The target is the co-chaperonin GroES from Lactobacillales.

Target sequence: MLKPLNERVIIQVQEEEEKTASGIVLPSAAKEKPQVGQVVAVADATDDYTPQVKVGDQVIFEKYAVSEIRYEGEDYLIIKEKDLTAVVE

Starting binder: SSNRALMLTFIFEYEGEVEAAFFIFLNGQVIVIYENAKGEIKAKKREVDKKNDPEEALRTAFSVLSELMGVELDLKKYKEAFNENLEYLKEFLQ

Predicted complex (target, then binder):
Amino acid sequence: MLKPLNERVIIQVQEEEEKTASGIVLPSAAKEKPQVGQVVAVADATDDYTPQVKVGDQVIFEKYAVSEIRYEGEDYLIIKEKDLTAVVE
Amino acid sequence: SSNRALMLTFIFEYEGEVEAAFFIFLNGQVIVIYENAKGEIKAKKREVDKKNDPEEALRTAFSVLSELMGVELDLKKYKEAFNENLEYLKEFLQ
């Protein structure tokens, strides 16, 4: 199991089909699709860091903020917790 | 990551502004992500019916969207997009 350090979070994304239905005229500026994944590991707390996410949380993140890691045949993303956009509740 | 997800993107106009919602169907849940005209993002998830009732699942997604927006959306205004999304969801759930 990968154990994240230094306030990092490991997430996995699922295979995803995408479909678009426009309710009206498409916008002149494109809306970027969100990146969503599930937290599978969180760095331990320290005196200076208290994690705000937990394993199993669905999180929104920016694609440019992650590092890709392949481990034991599975693909993972790693990111600093502070670079997550939101936790879906 | 063996589970499949479907993301339905709904681009719409509300009160003269273009906004977006993203419905992610995964593991018996829908994750709804709403981006308002100012670029602010809100999100919530909800359990959806596993009885293979796509219309009920999609209505749940729009209900969550309405909660995130703080209004009751008039789905009659968005009927074509609703029906198009429904056809995609039916295909995915087969």

All structures here are computed, and every verdict on binding is a prediction drawn from a modelled interface rather than a measurement.

The first mutant is M7->F + K45->Q. In the binder's first strand, M7 lies against target E16, K33 and P34, while K45 in the fourth strand meets target V88 and E89. Where these substitutions are made, predicted affinity climbs, and this becomes the reference. F7 adds target E18 to its neighbours, and Q45 hydrogen bonds to the backbone of V88. The ring may fill its site better than methionine, though either change could be responsible.

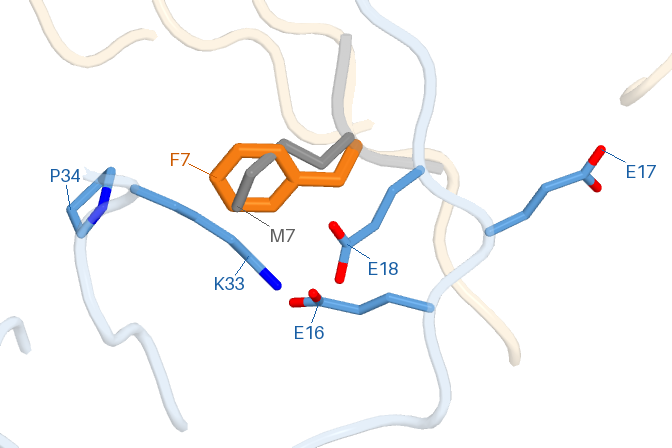
M7->F near target E16, E17, E18, K33 and P34, with the old side chain gray, the new one orange and target residues blue. Here and below, any dashes link polar atoms that lie close in one sampled model; the text goes by what most predictions agree on, which may be fewer bonds.

Next is A20->S + Y88->K. Binder A20 starts out touching target K31, and Y88, in the second helix, rests on target K19. With this pair, predicted binding weakens sharply. The model cannot place the binder reliably, so there are no contacts to interpret, although putting a lysine beside target K19 could be repulsive.

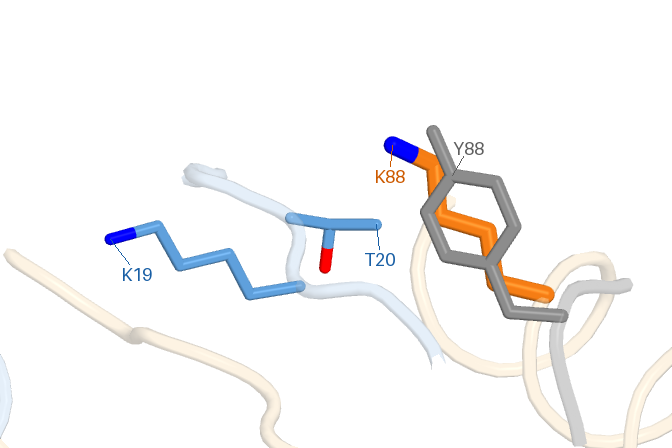
Y88->K with target K19 and T20.

In F10->Q + I11->E + I24->Y, binder F10 only grazes target A21, I11 pairs its backbone with target A21 and G23 and touches K31, and I24 sits on target V36. With these changes, the modelled association seems to improve, and all are carried forward. E11 hydrogen bonds to the backbone of target K31, Y24 reaches target E16 as well as V36, and binder E84 now hydrogen bonds to target S22. Better polar pairing and a longer reach are both plausible contributors.

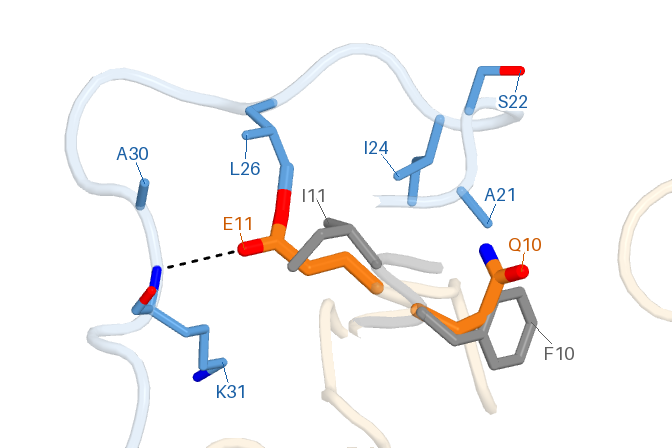
I11->E and F10->Q among target A21, S22, I24, L26, A30 and K31.

S2->A + N3->D + Q45->H + Y88->M alters binder S2, which has no stable contact, N3 near target Q14 and E15, Q45 on target V88, and Y88 on target K19. This variant is a drop, predicted to bind far worse. M88 spreads over target K19 to A21, but H45 trades V88 for E89 and binder F7 loses target E16. Those losses may outweigh the gains.

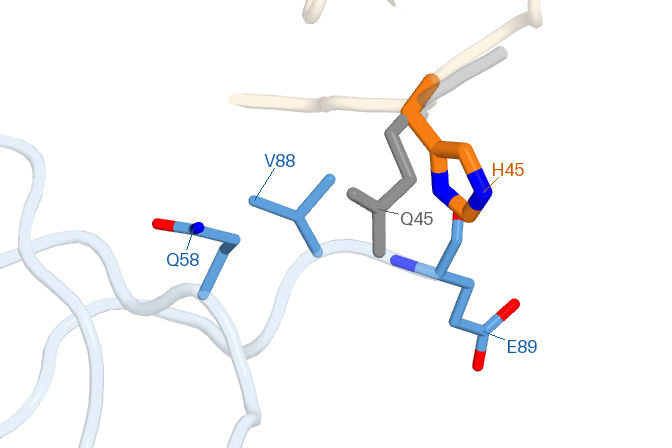
Q45->H with target Q58, V88 and E89.

Then comes F12->Y + V18->I + E35->Q + E84->A. Binder F12 has no steady partner, V18 touches target P27, E35 forms a salt bridge with target K31, and E84 hydrogen bonds to target S22. With these in place, the binder is predicted to fall well short of the reference. I18 picks up target L26 and K31, but the salt bridge and the S22 bonds disappear. Removing the acidic side chains is a likely cause.

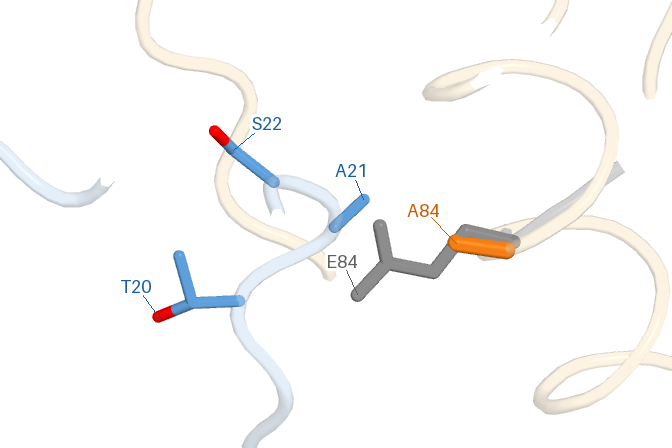
E84->A beside target T20, A21 and S22.

L26->A shortens a leucine in the binder's second strand that leans on target Q14. Were the binder to take it on, the predicted result would be better binding, so it joins the reference. A26 hardly reaches Q14, but binder Y24 and N27 now hydrogen bond to it. The leucine probably stood between this amide and its polar partners.

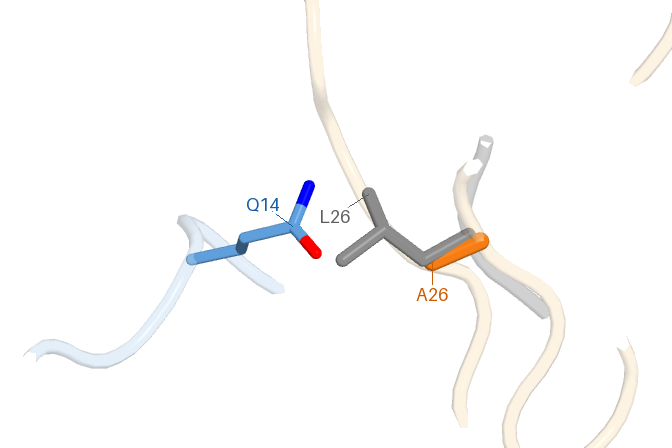
L26->A next to target Q14.

F7->L replaces the binder ring lying against target E16, K33 and P34. Where this substitution is made, computed affinity falls steeply. L7 keeps the backbone pairing and touches target E18 but loses P34, and binder Y24 lets go of target Q14. Aromatic rings pack well on proline, and leucine seems too short to do that job here.

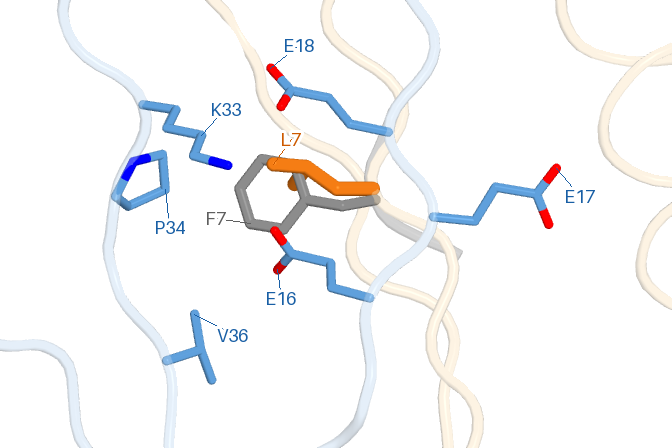
F7->L among target E16, E17, E18, K33, P34 and V36.

In V18->A + Q29->K + N36->D, binder V18 and N36 each make a backbone-mediated hydrogen bond with target K31, and Q29 has no lasting contact. With this set, predicted binding weakens. D36 keeps its bond, A18 exchanges K31 for target L26, and binder R4 comes away from target E15. These small shifts identify no clear culprit.

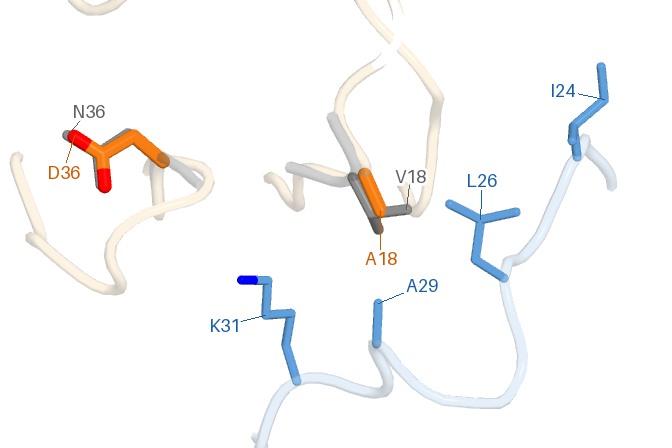
V18->A and N36->D with target I24, L26, A29 and K31.

N3->H + A5->K + Q10->L + F12->M runs along the binder's leading strand and the loop before it. N3 hydrogen bonds to target Q14, A5 pairs with the backbone of target E15 and E17, Q10 bonds to the backbone of target S22, and F12 brushes target I24. With these changes, the modelled association seems to deteriorate badly. The bonds to Q14, E15 and S22 from those positions vanish, suggesting that the strand loosens at both ends.

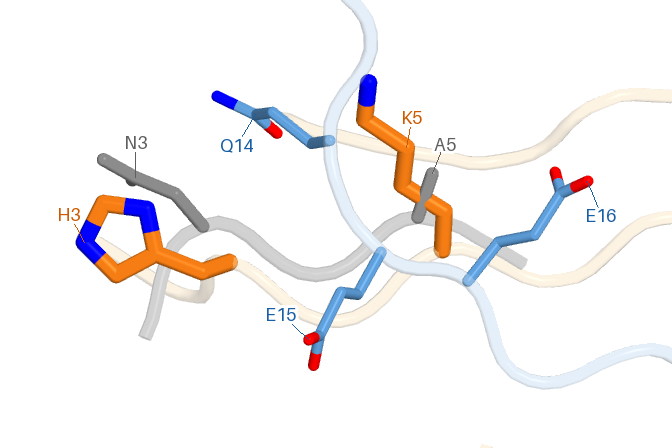
A5->K and N3->H near target Q14, E15 and E16.

S1->P + F7->R + E84->A changes binder S1, which skims target E15, along with F7 on target E16, K33 and P34, and E84 on target S22. This variant is predicted to bind much worse and is dropped. R7 forms a salt bridge with target E18 and bonds to the backbone of P34, but gives up the ring's packing, while A84 loses S22. The new charge pair apparently cannot cover those losses.

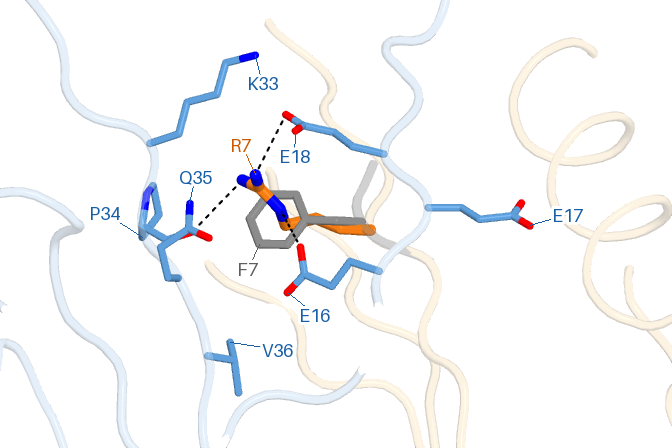
F7->R among target E16, E17, E18, K33, P34, Q35 and V36.

L8->Y + A37->W + Q45->W puts aromatics where binder L8 touches target K19, A37 grazes target K31, and Q45 rests on target V88. With them in place, the binder greatly underperforms the reference in the prediction. Y8 extends to target T20 and A21 and W45 adds packing on E89, while binder T9 loses target T20. The bulk may disturb the strand pairing, but the contacts explain little of so large a decline.

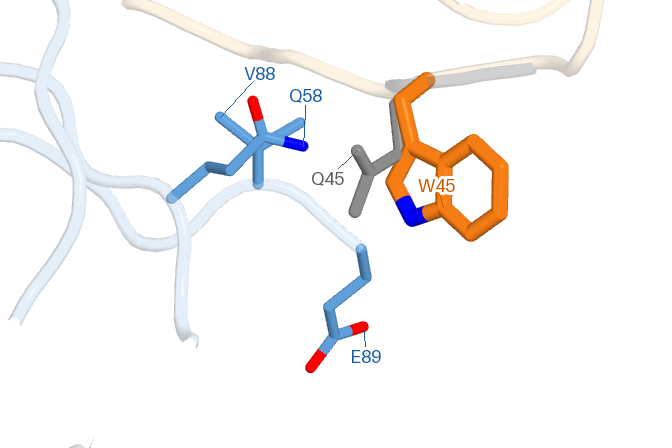
Q45->W with target Q58, V88 and E89.

In L6->Y + L8->D + K44->V, the binder leucines lie on target E17 and K19 respectively, and K44 scarcely meets target V88 and E89. Were these adopted, a large loss of binding would be expected. No dependable complex emerges. Aspartate is a poor strand former, so D8 might undermine the pairing strand, though that is a guess.

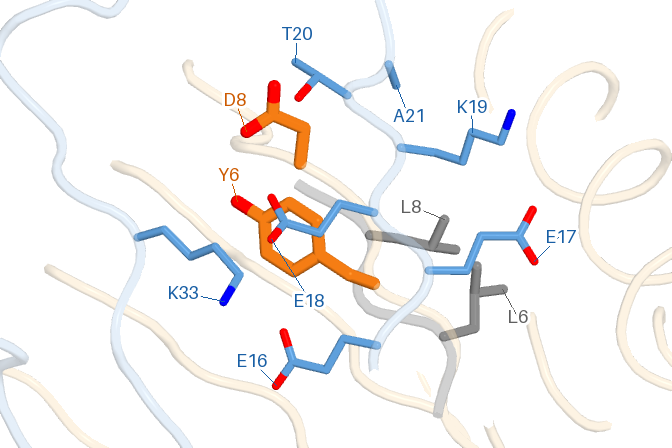
L6->Y and L8->D, laid onto the earlier design's pose, with target E16 through A21 and K33.

N36->D + K76->D changes the binder asparagine bonded to target K31 and a helix lysine with no regular target contact. Where this pair is introduced, predicted affinity slips. D36 loses the bond, and binder R4, F7 and Y24 each lose a contact around target Q14 to E16. Extra negative charge may suit this acidic target poorly.

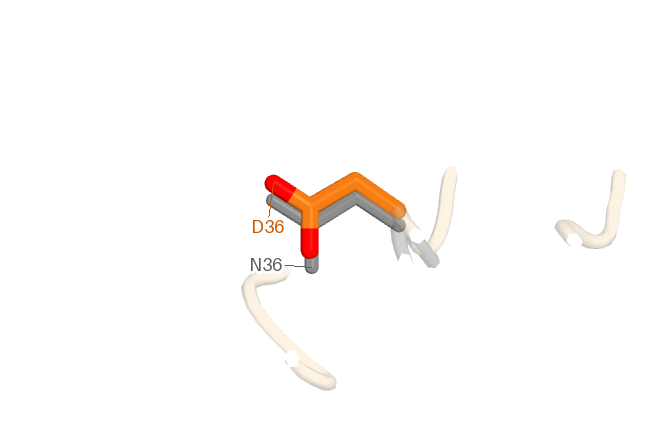
N36->D, with no target residue close enough to be drawn.

V18->A + L93->V shrinks the binder valine bonded to target K31 and a leucine at the end of the second helix that has no steady target partner. With these, predicted binding weakens greatly. A18 loses its bond and binder F7 loses target E16. L93 might support the binder's own fold, but the contacts leave the cause open.

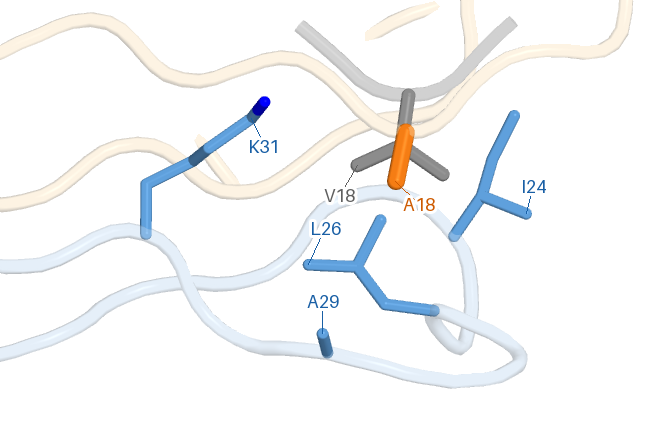
V18->A with target I24, L26, A29 and K31.

A5->K now appears alone, at the binder position whose backbone pairs with target E15 and E17. With it, the modelled association seems to deteriorate severely. K5 presses on target Q14 and E16, the E15 pairing breaks, and binder Y24 and N27 both lose Q14. Despite the nearby glutamates, a long side chain probably crowds this corner, which could also account for much of the earlier result with K5.

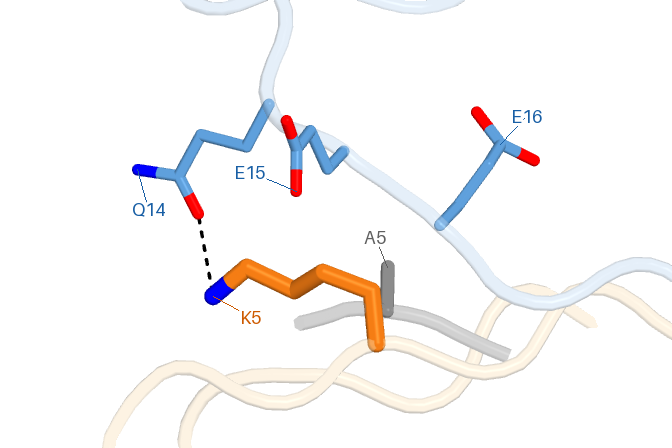
A5->K near target Q14, E15 and E16.

V18->A + K50->Y + D53->H + K79->L combines the binder valine bonded to target K31 with loop and helix positions that make no sustained target contact. This variant is a keeper, predicted to bind better, and becomes the reference. A18 only brushes target L26 and K31, binder A43 gains target V88, and the other new residues stay off the interface. Since V18->A also appears in weaker mutants, the distant changes may be helping indirectly; the contacts do not show how.

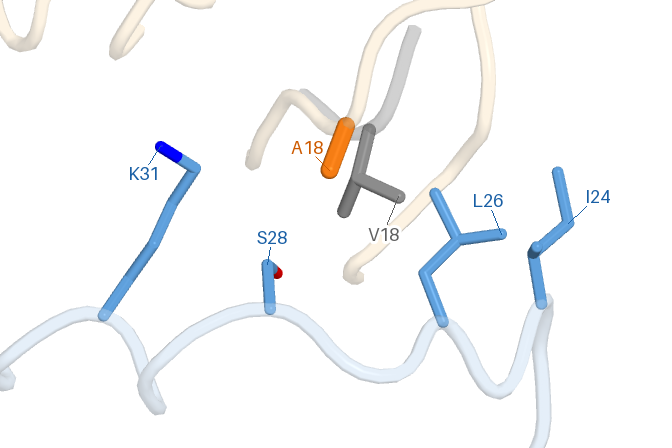
V18->A with target I24, L26, S28 and K31.

In Y24->W + I31->E, binder Y24 hydrogen bonds to target Q14 and covers E16 and V36, while I31 in the third strand sits on target Q58 and V88. With both in place, the binder is predicted to trail the reference by a wide margin. W24 loses the Q14 bond and the E16 contact, and E31 gains a bond to Q58. Losing the hydroxyl and placing a charge against V88 could each be costly.

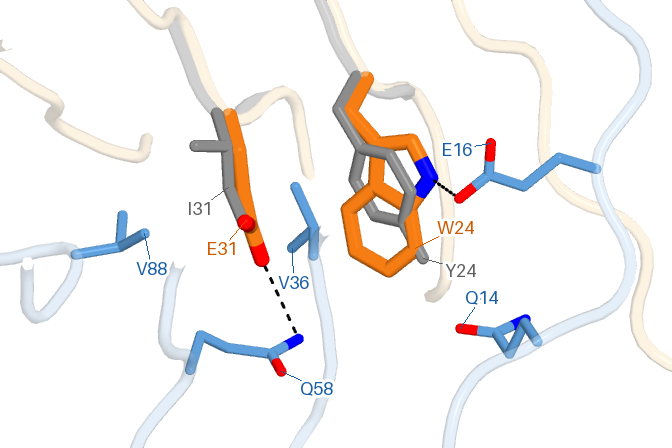
Y24->W and I31->E with target Q14, E16, V36, Q58 and V88.

F7->W + Q10->V + Q29->N + I31->Y changes binder F7 on target E16, K33 and P34, Q10 bonded to target S22, Q29 at the fringe of target Q58, and I31 on target Q58 and V88. Were the binder to take these on, predicted binding would fall heavily. W7 bonds to E16 and reaches target V36, and Y31 keeps its neighbours, but V10 and binder E84 lose their bonds to S22, and binder I41 leaves target T85. The larger rings may displace the binder, though neither is tested alone.

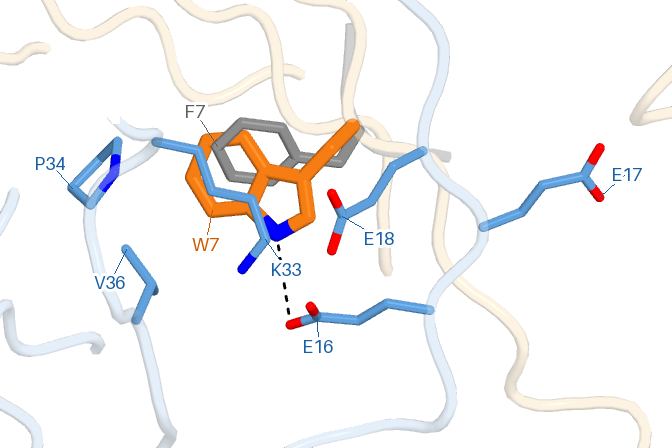
F7->W among target E16, E17, E18, K33, P34 and V36.

The best design overall carries M7->F + F10->Q + I11->E + V18->A + I24->Y + L26->A + K45->Q + K50->Y + D53->H + K79->L. It has a confidently modelled interface and is predicted to bind far better than the starting binder.

Final binder: SSNRALFLTQEFEYEGEAEAAFFYFANGQVIVIYENAKGEIKAKQREVDYKNHPEEALRTAFSVLSELMGVELDLKKYLEAFNENLEYLKEFLQ

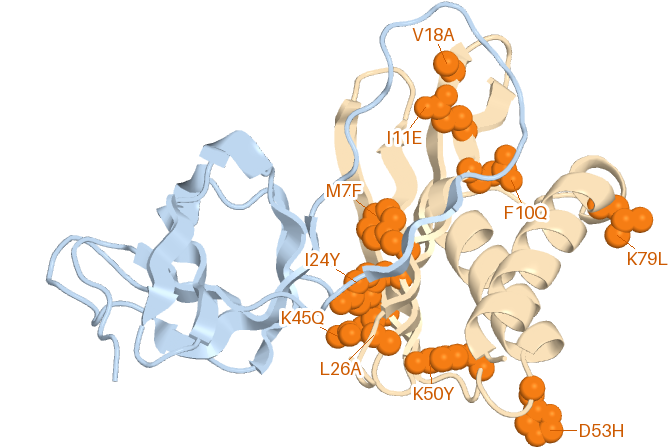
The final complex, with the target pale blue, the binder pale orange and side chains that differ from the start as orange spheres.

The predictions favor a binder strand that pairs its backbone with target E15 through A21. Single substitutions give the firmest guidance: a small residue at binder position 5, phenylalanine at 7 against target P34, and alanine at 26, leaving room for binder Y24 and N27 to hydrogen bond to target Q14.

With less certainty, they favor leucines at binder 6 and 8, Q10 and E84 bonding to target S22, E35 opposite target K31, and Y88 over target K19. Binder I31, I33, I41 and A43 supply modest-sized nonpolar side chains for the target surface around I60, T85 and V88, with Q45 pairing at its edge. Avoid crowding target Q14, stripping the polar partners from target S22 and K31, or adding bulk and charge simply to make more contacts, since several mutants gain contacts and still lose predicted affinity.